Substitutions in a nanobody designed against TehB

The target is the tellurite resistance protein TehB from Burkholderiales.

Target sequence: MTCSPHPAAVTAAPSAWVQRFAHLLPPGAQVLDLACGSGRHARWLAAQGHAVTGVDRDAHALAALPPEVDTLVADLENAPWPLPDRHFDAVVVTNYLWRPLWPQVLASIRPGGVLLYETFAQGNAAYGKPSRPDFLLAPGELLQVCAGWTVVAYEHGLLRQPERVVQRVAAIAPGLTASPPVALSA

Starting nanobody, numbered sequentially along the chain: QVQLVESGGGLVQAGDSLRLSCAASGRIFTLRAVAWFRQAPGKEREFVAAITWNHGFPYYADSVRGRFTISKDNAKNTVNLRMNSLKSEDTAIYYCAAPRQPLYYLRYLPSEFDYWGQGTQVTVSS

Here is the predicted structure of the unmutated complex.
């Protein structure tokens, strides 16, 4: 074995939100982990058999991901959307907010596809960084972004260990036909 | 190490189609992507198209989008470039290449690719 495994350093757990709602994904789903960093979600979802694409500006973080995760180095803020011809069964975004991307993120999700989004929100300045309003979701912002979508779950509030204020959503893009009710838990 | 071998080049007329193939061998389990580059006389090598190795997602240069299609045949470990509506400007030596590192969107520089084939000539006459 010639690889340099870093299981303790690179295996930070996926967020509880992603874990709770991963059951919404069909088997072998095509998933985008946007601004994925070291890829804690990409690794976890790929281990469950999903076809995951990880996008981040940090080439070193992406190079550490296992080969079954497709990776693309991209500057999401100062370059065009890197996936204009790709559509996904799910998009996962955590700890990242760049509002000009919203139209591209939503358009990249197939009808009936899933958005899992979790990041810092108003109130976080009392606990740490980010603290500037332009890096924090406003109350209800993810609900407004997902207007017309089926919101399976939405939260805005304080998490502990560490203390931080987040907003998060699990939402399903409009489909072509009526869908059966979704399970709120696996 | 990975070896890449191109085939399928030739002389065609403008408007014709042509299919290039890139056969990969060796330690192919380490591949992340395979790309096609081309080099016209007196010019630098330029990116044409790439495809991810494991899941087959394609990327194209703007100059070929809509005319060229990149695909992967998993059974043969080959990457194919179908070139339709060829123009004289497409005349070049076409190279198959693979990086050891993740692909950079919009950079696709030859210096970021580690494995190269020998090239195959495509000539499009008017």
């Amino acid at each position: 074995m010639t690889c340099s495994p870093h299981p303790a350093a690179v295996t930070a757990a996926p967020s509880a939100w992603v874990q709770r709602f991963a059951h919404l994904l069909p088997p072998g789903a095509q998933v985008l982990d946007l601004a994925c960093g070291s890829g804690r979600h990409a690794r976890w979802l790929a281990a469950q058999g999903h076809a995951v694409t990880g996008v981040d500006r940090d080439a070193h973080a992406l190079a550490a991901l296992p080969p079954e995760v497709d990776t693309l180095v991209a500057d999401l803020e100062n370059a065009p959307w890197p996936l204009p011809d790709r559509h996904f069964d799910a998009v996962v975004v955590t700890n990242y907010l760049w509002r000009p991307l919203w139209p591209q993120v939503l358009a990249s999700i197939r009808p009936g596809g899933v958005l899992l989004y979790e990041t810092f929100a108003q109130g976080n300045a009392a606990y740490g960084k980010p603290s500037r309003p332009d890096f924090l979701l406003a109350p209800g912002e993810l609900l407004q972004v997902c207007a017309g979508w089926t919101v399976v779950a939405y939260e805005h509030g304080l998490l502990r260990q560490p203390e931080r204020v987040v907003q998060r959503v699990a939402a399903i893009a409009p489909g072509l036909t009526a869908s059966p009710p979704v399970a709120l838990s696996a | 190490q990975v070896q890449l071998v191109e085939s399928g080049g030739g002389l065609v007329q403008a408007g014709d189609s042509l299919r290039l193939s890139c056969a990969a061998s060796g330690r192919i389990f380490t591949l992340r992507a395979v790309a096609w580059f081309r080099q016209a006389p007196g010019k630098e090598r330029e990116f044409v198209a790439a495809i991810t190795w494991n899941h087959g997602f394609p990327y194209y240069a703007d100059s070929v989008r809509g005319r060229f299609t990149i695909s992967k045949d998993n059974a043969k470990n080959t990457v194919n470039l179908r070139m339709n509506s060829l123009k004289s400007e497409d005349t070049a030596i076409y190279y198959c290449a693979a990086p050891r590192q993740p692909l950079y969107y919009l950079r696709y520089l030859p210096s970021e690719f580690d494995y190269w084939g020998q090239g195959t000539q495509v000539t499009v006459s008017s």

All structures and effects described here are computed, and none has been confirmed by experiment.

The first mutant combines R32Y, F57A and Y104D and is strongly disfavored by the calculation. In the starting design, R32 of CDR1 hydrogen-bonds to the backbone of target A63, F57 of CDR2 rests against target D70 and R86, and Y104 of CDR3 covers target A59 and V73. The mutant cannot be placed reliably on the target. Because all three loops change together, no single substitution can be blamed.

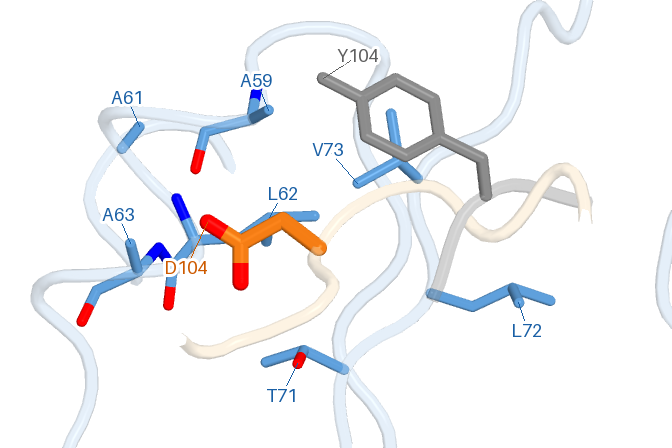
Y104D laid onto the starting pose near target A59 and V73, with the old side chain in gray, the new one in orange and target residues in blue. Here and below, any dashes link polar atoms that lie close in one sampled model; the text follows the consensus of the predictions, so the two can differ.

Y59V, in CDR2, is also heavily disfavored. The tyrosine only grazes target L72, P82, L83 and R86, yet with valine no dependable binding mode emerges. Such light contacts do not readily explain so large an effect.

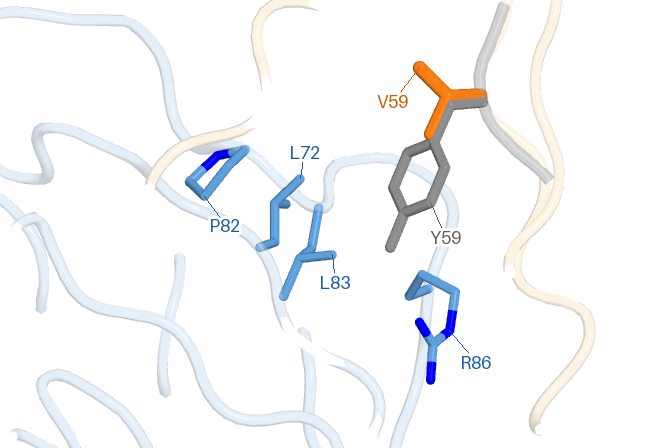
Y59V laid onto the starting pose, with target L72, P82, L83 and R86.

The calculation strongly favors Y105V, in CDR3, and this mutant becomes the current lead. Y105 lies against target L72 and P82 and forms a main-chain hydrogen bond with target V73. Valine keeps that bond and contacts target L72 and A74, while binder L103 now reaches target L72 and binder L106 reaches target P82. A compact, β-branched residue suits an extended backbone and probably lets the loop settle more closely along the target strand.

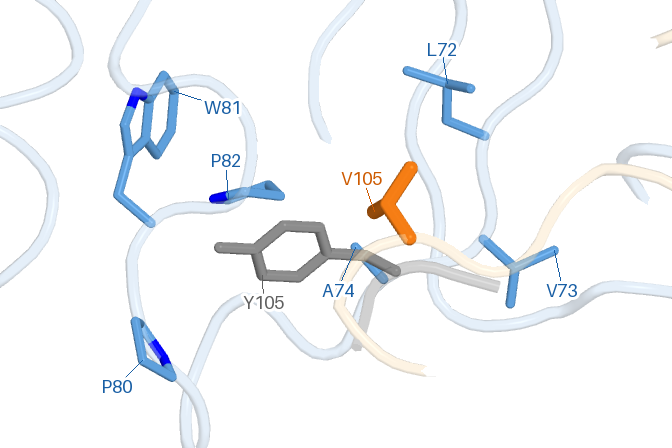
Y105V with target L72, V73, A74 and P82.

P102D, made on this lead, is sharply disfavored. The CDR3 proline nestles against target L62 and A63, in a helix, and T71, in the adjacent strand. The aspartate mutant has no trustworthy pose. A carboxylate is costly to bury on this largely nonpolar patch, and the loop may also miss the rigidity of proline.

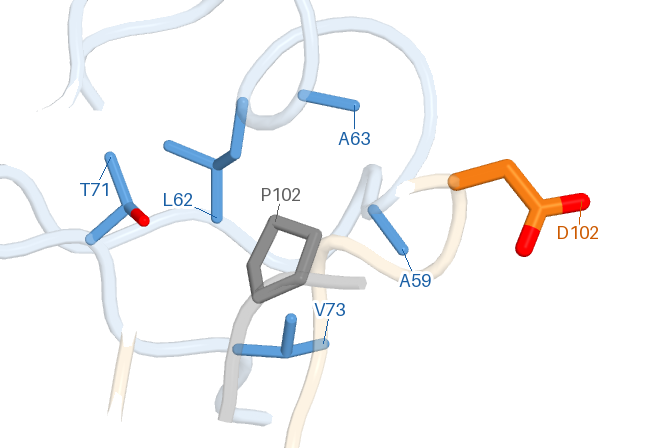
P102D laid onto the lead's pose, with target L62, A63 and T71.

Pairing T52V with L106K is strongly disfavored as well. T52, in CDR2, hydrogen-bonds to target D70, and L106 leans on target P80 and P82. Valine retains the shape of threonine but lacks its hydroxyl, while lysine brings a charge to a nonpolar contact. Either could explain why the model no longer settles on a binding mode.

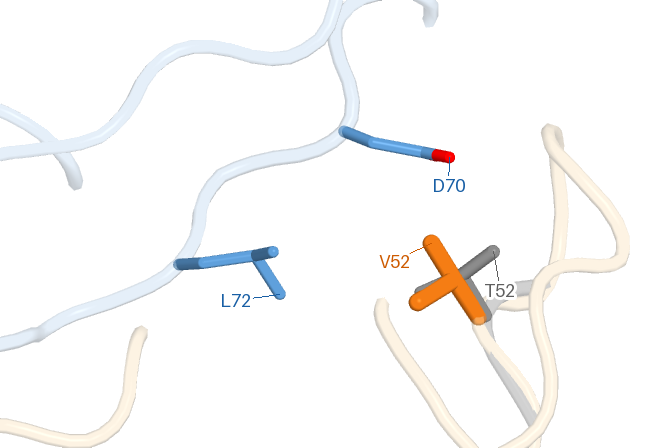
T52V laid onto the lead's pose, with target D70 and L72.

Y59V, now in the V105 background, is again disfavored by a wide margin. In the current lead, Y59 sits against target L72 and L83, whereas valine makes no lasting contact. Binder N54 and H55 gain hydrogen bonds to target D70, but R32 loses its bond to the backbone of target L65, and L106 leaves target P82. Valine appears too short to reach this hydrophobic surface, and the added polar contacts do not compensate.

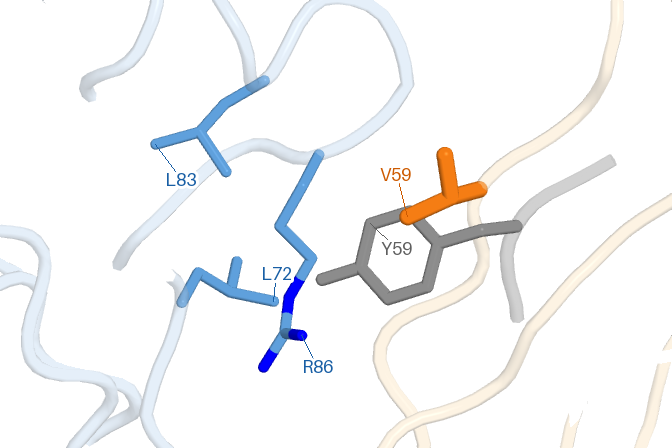
Y59V with target L72, L83 and R86.

The triple mutant T52S, F57D, Y104R is plainly disfavored. S52 keeps the hydrogen bond to target D70 but gives up threonine's close packing there. D57 forms a salt bridge with target R86, which F57 also contacts, but brings its negative charge near target D70. R104 retains the tyrosine's contact with target V73 and loses that with A59. Repulsion and reduced packing may together outweigh the salt bridge.

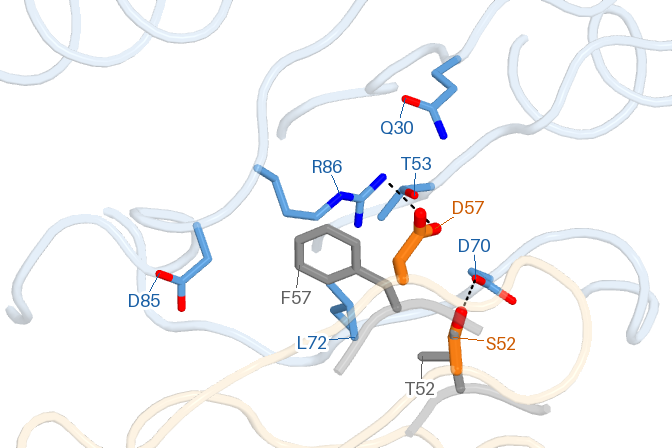
F57D and T52S with target D70, L72 and R86.

The calculation strongly disfavors R32H together with P102A and L103F. In the current lead, R32 hydrogen-bonds to target T71 and to the backbone of target A63 and L65, with P102 lodged nearby. L103 touches target L72 and makes a main-chain bond with target V73. The mutant's position on the target is uncertain. Histidine's shorter reach, the lost proline ring and the bulkier phenylalanine are all possible causes.

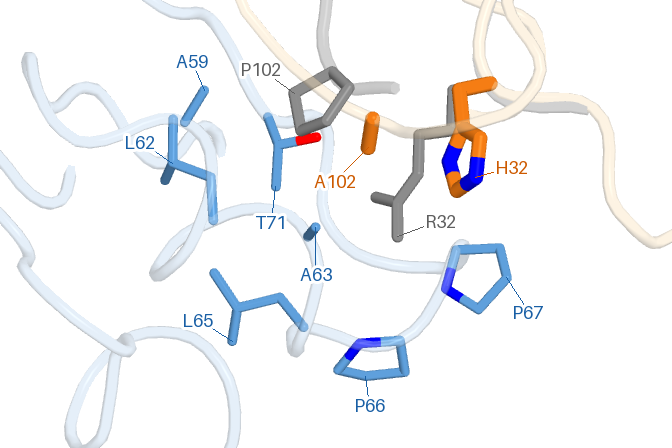
R32H and P102A laid onto the lead's pose, with target L62, A63, L65 and T71.

Combining T52Q, Y104R and V105L is likewise heavily disfavored. These substitutions alter the hydrogen-bond partner of target D70, the aromatic cover over target A59 and V73, and the valine beside target L72 and A74. No reliable pose results. The longer side chains at 52 and 105 may crowd the target strand, although their effects cannot be separated from that of R104.

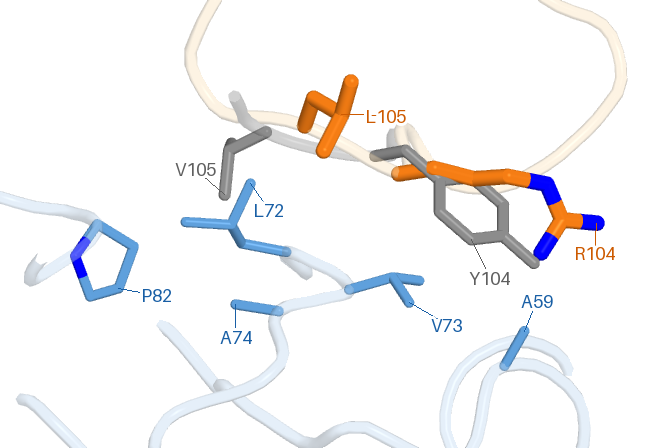
V105L and Y104R with target A59, L72, V73 and A74.

I28T, F29S and F57I together are strongly favored, and this mutant takes over as the current lead, retaining V105. In CDR1, position 28 remains free of steady contact and position 29 still only brushes target P67. Where F57 contacts target R86, I57 extends to target T53 and L83 as well. Binder N54 gains side-chain and backbone hydrogen bonds to target D70, although R32 loses its bond to target L65, framework R65 its salt bridge with target D85, and L106 its contact with target P82. A better fit of the branched aliphatic side chain is a plausible reason, but the CDR1 substitutions may contribute.

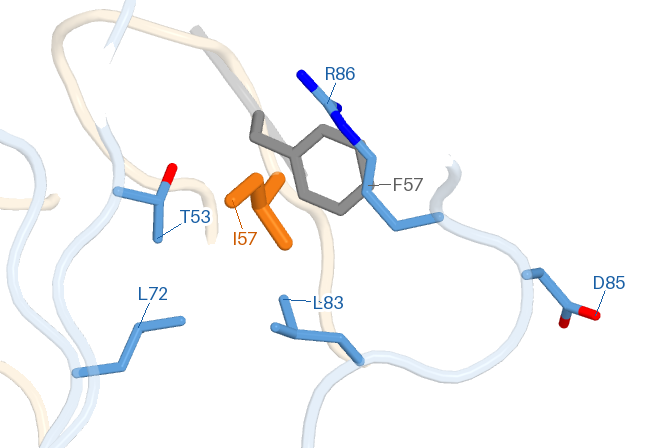
F57I with target T53, L83 and R86.

The mutant carrying T52N, P102E and L103K is strongly disfavored. It replaces the threonine that bonds to target D70 and puts charges where proline meets target L62 and A63 and leucine meets target L72. The model finds no convincing placement. This is consistent with a preference for nonpolar residues along this part of CDR3, though T52N may share the responsibility.

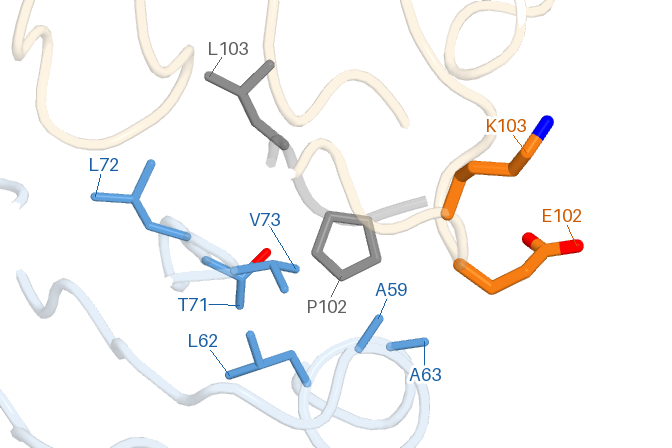
P102E and L103K laid onto the lead's pose, with target L62, A63, L72 and V73.

R100G with Q101E, both in CDR3, is disfavored by a large margin. R100 has no steady contact with the target, and Q101 only skims target A63. Neither replacement makes a lasting contact, and the nanobody shifts on the target. Direct contacts explain little here; glycine's flexibility or the more negative charge may disturb the loop just ahead of P102.

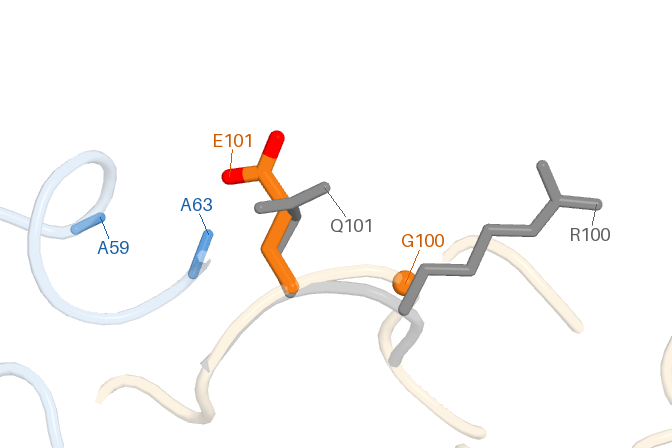
Q101E and R100G with target A59 and A63.

The calculation favors L106G with E112D, a clear gain, and both are carried into the current lead. Glycine gives up the leucine's contact with target P80, while position 112 of CDR3 has no steady contact before or after. Binder V105 gains contact with target A74, whereas Y104 leaves target A59 and H55 loses its bond to the backbone of target E68. Glycine may let the loop relax around V105, but the contacts give no clear explanation and neither substitution is tested alone.

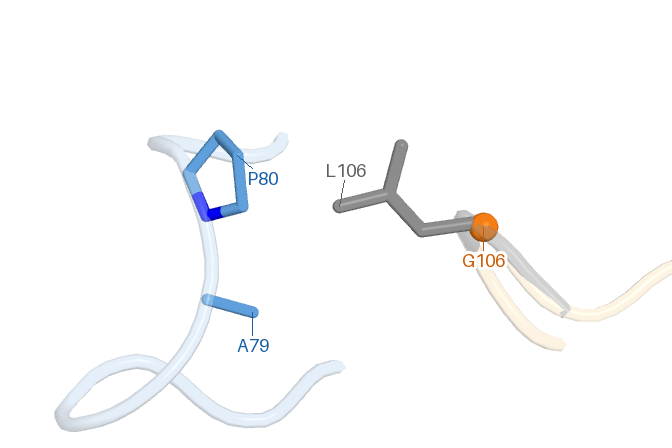
L106G with target A79 and P80.

W53H, H55R and Q101F in combination are strongly disfavored. Position 53 barely meets target D70 with either residue. R55 preserves the histidine's contacts with target A51, D70 and R86 but loses its hydrogen bond to the backbone of target V52. F101 reaches target H60, and R32 adds contacts with target A63 and L65, yet I57 parts from target T53 and V105 from target A74. The new contacts seem to come at the expense of the fit along the strands.

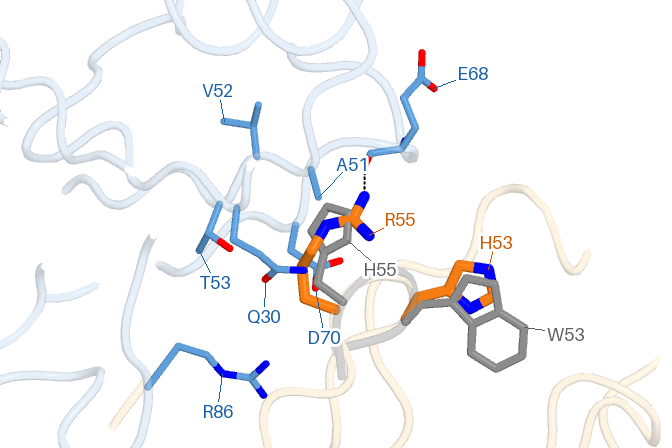
H55R and W53H with target A51, V52, T53, D70 and R86.

G56Y, in CDR2, is neither favored nor disfavored, so the current lead stands. The backbone of G56 hydrogen-bonds to target R86, whereas tyrosine only grazes target D70 and R86. Binder H55 regains its bond to the backbone of target E68, which may offset the loss. The ring is apparently tolerated but finds little to hold.

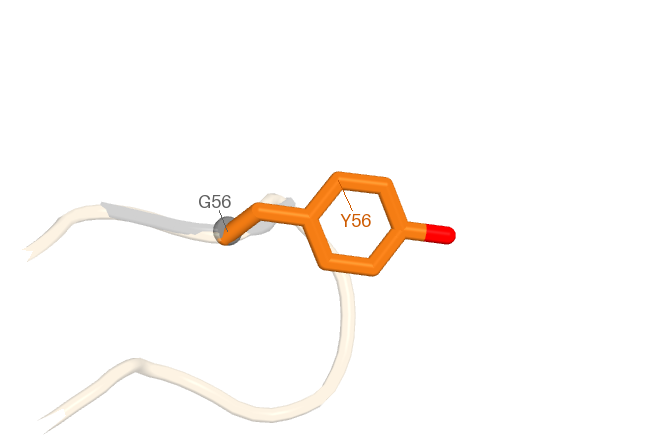
G56Y, with no target residue close enough to be drawn.

P102I is strongly disfavored by the calculation. Isoleucine keeps contact with target L62 and adds V73, but loses A63 and T71. Binder R32 also abandons target A63 and T71, bonding instead to the backbone of target L65, P66 and V69. Since isoleucine and aspartate each fare poorly alone, hydrophobicity seems insufficient here, and proline's compact shape or backbone constraint probably matters.

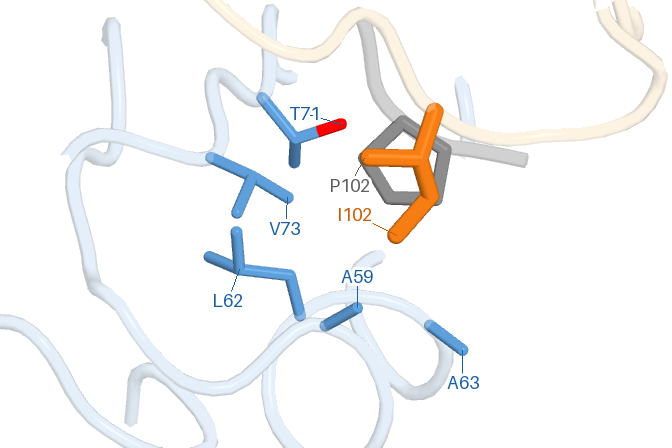
P102I with target L62, A63, T71 and V73.

The best design overall carries I28T, F29S, F57I, Y105V, L106G and E112D. It is strongly favored over the starting nanobody, and its interface is predicted with confidence.

Final sequence: QVQLVESGGGLVQAGDSLRLSCAASGRTSTLRAVAWFRQAPGKEREFVAAITWNHGIPYYADSVRGRFTISKDNAKNTVNLRMNSLKSEDTAIYYCAAPRQPLYVGRYLPSDFDYWGQGTQVTVSS

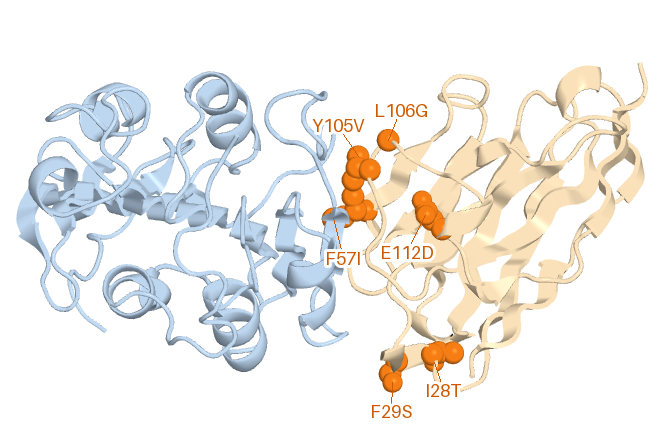
The final complex, with the target in pale blue, the nanobody in pale orange and side chains that differ from the start as orange spheres.

The predictions favor a binder that follows the target strand from D70 to V73. In CDR3, L103 and V105 make main-chain bonds with target V73 and flank target L72, and Y104 covers V73. Valine is preferred to tyrosine at 105, and proline is the best residue tried at 102, against target L62, A63 and T71. Beside it, the long, hydrogen-bonding R32 reaches target A63 and T71.

In CDR2, the favored arrangement surrounds target D70 with the uncharged polar groups of T52, N54 and H55. It places an aliphatic I57 against target T53, L83 and R86, and the long aromatic Y59 against target L72 and P82. Support for R32, T52, H55, I57, L103 and Y104 comes from contacts and combined substitutions only.

The predictions argue against replacing P102 or shortening Y59 to valine and, less directly, against charges at 102 to 104, an acidic residue near target D70, and disturbing R100 and Q101. Additional hydrogen bonds or a salt bridge do not by themselves improve predicted binding when nonpolar packing is lost.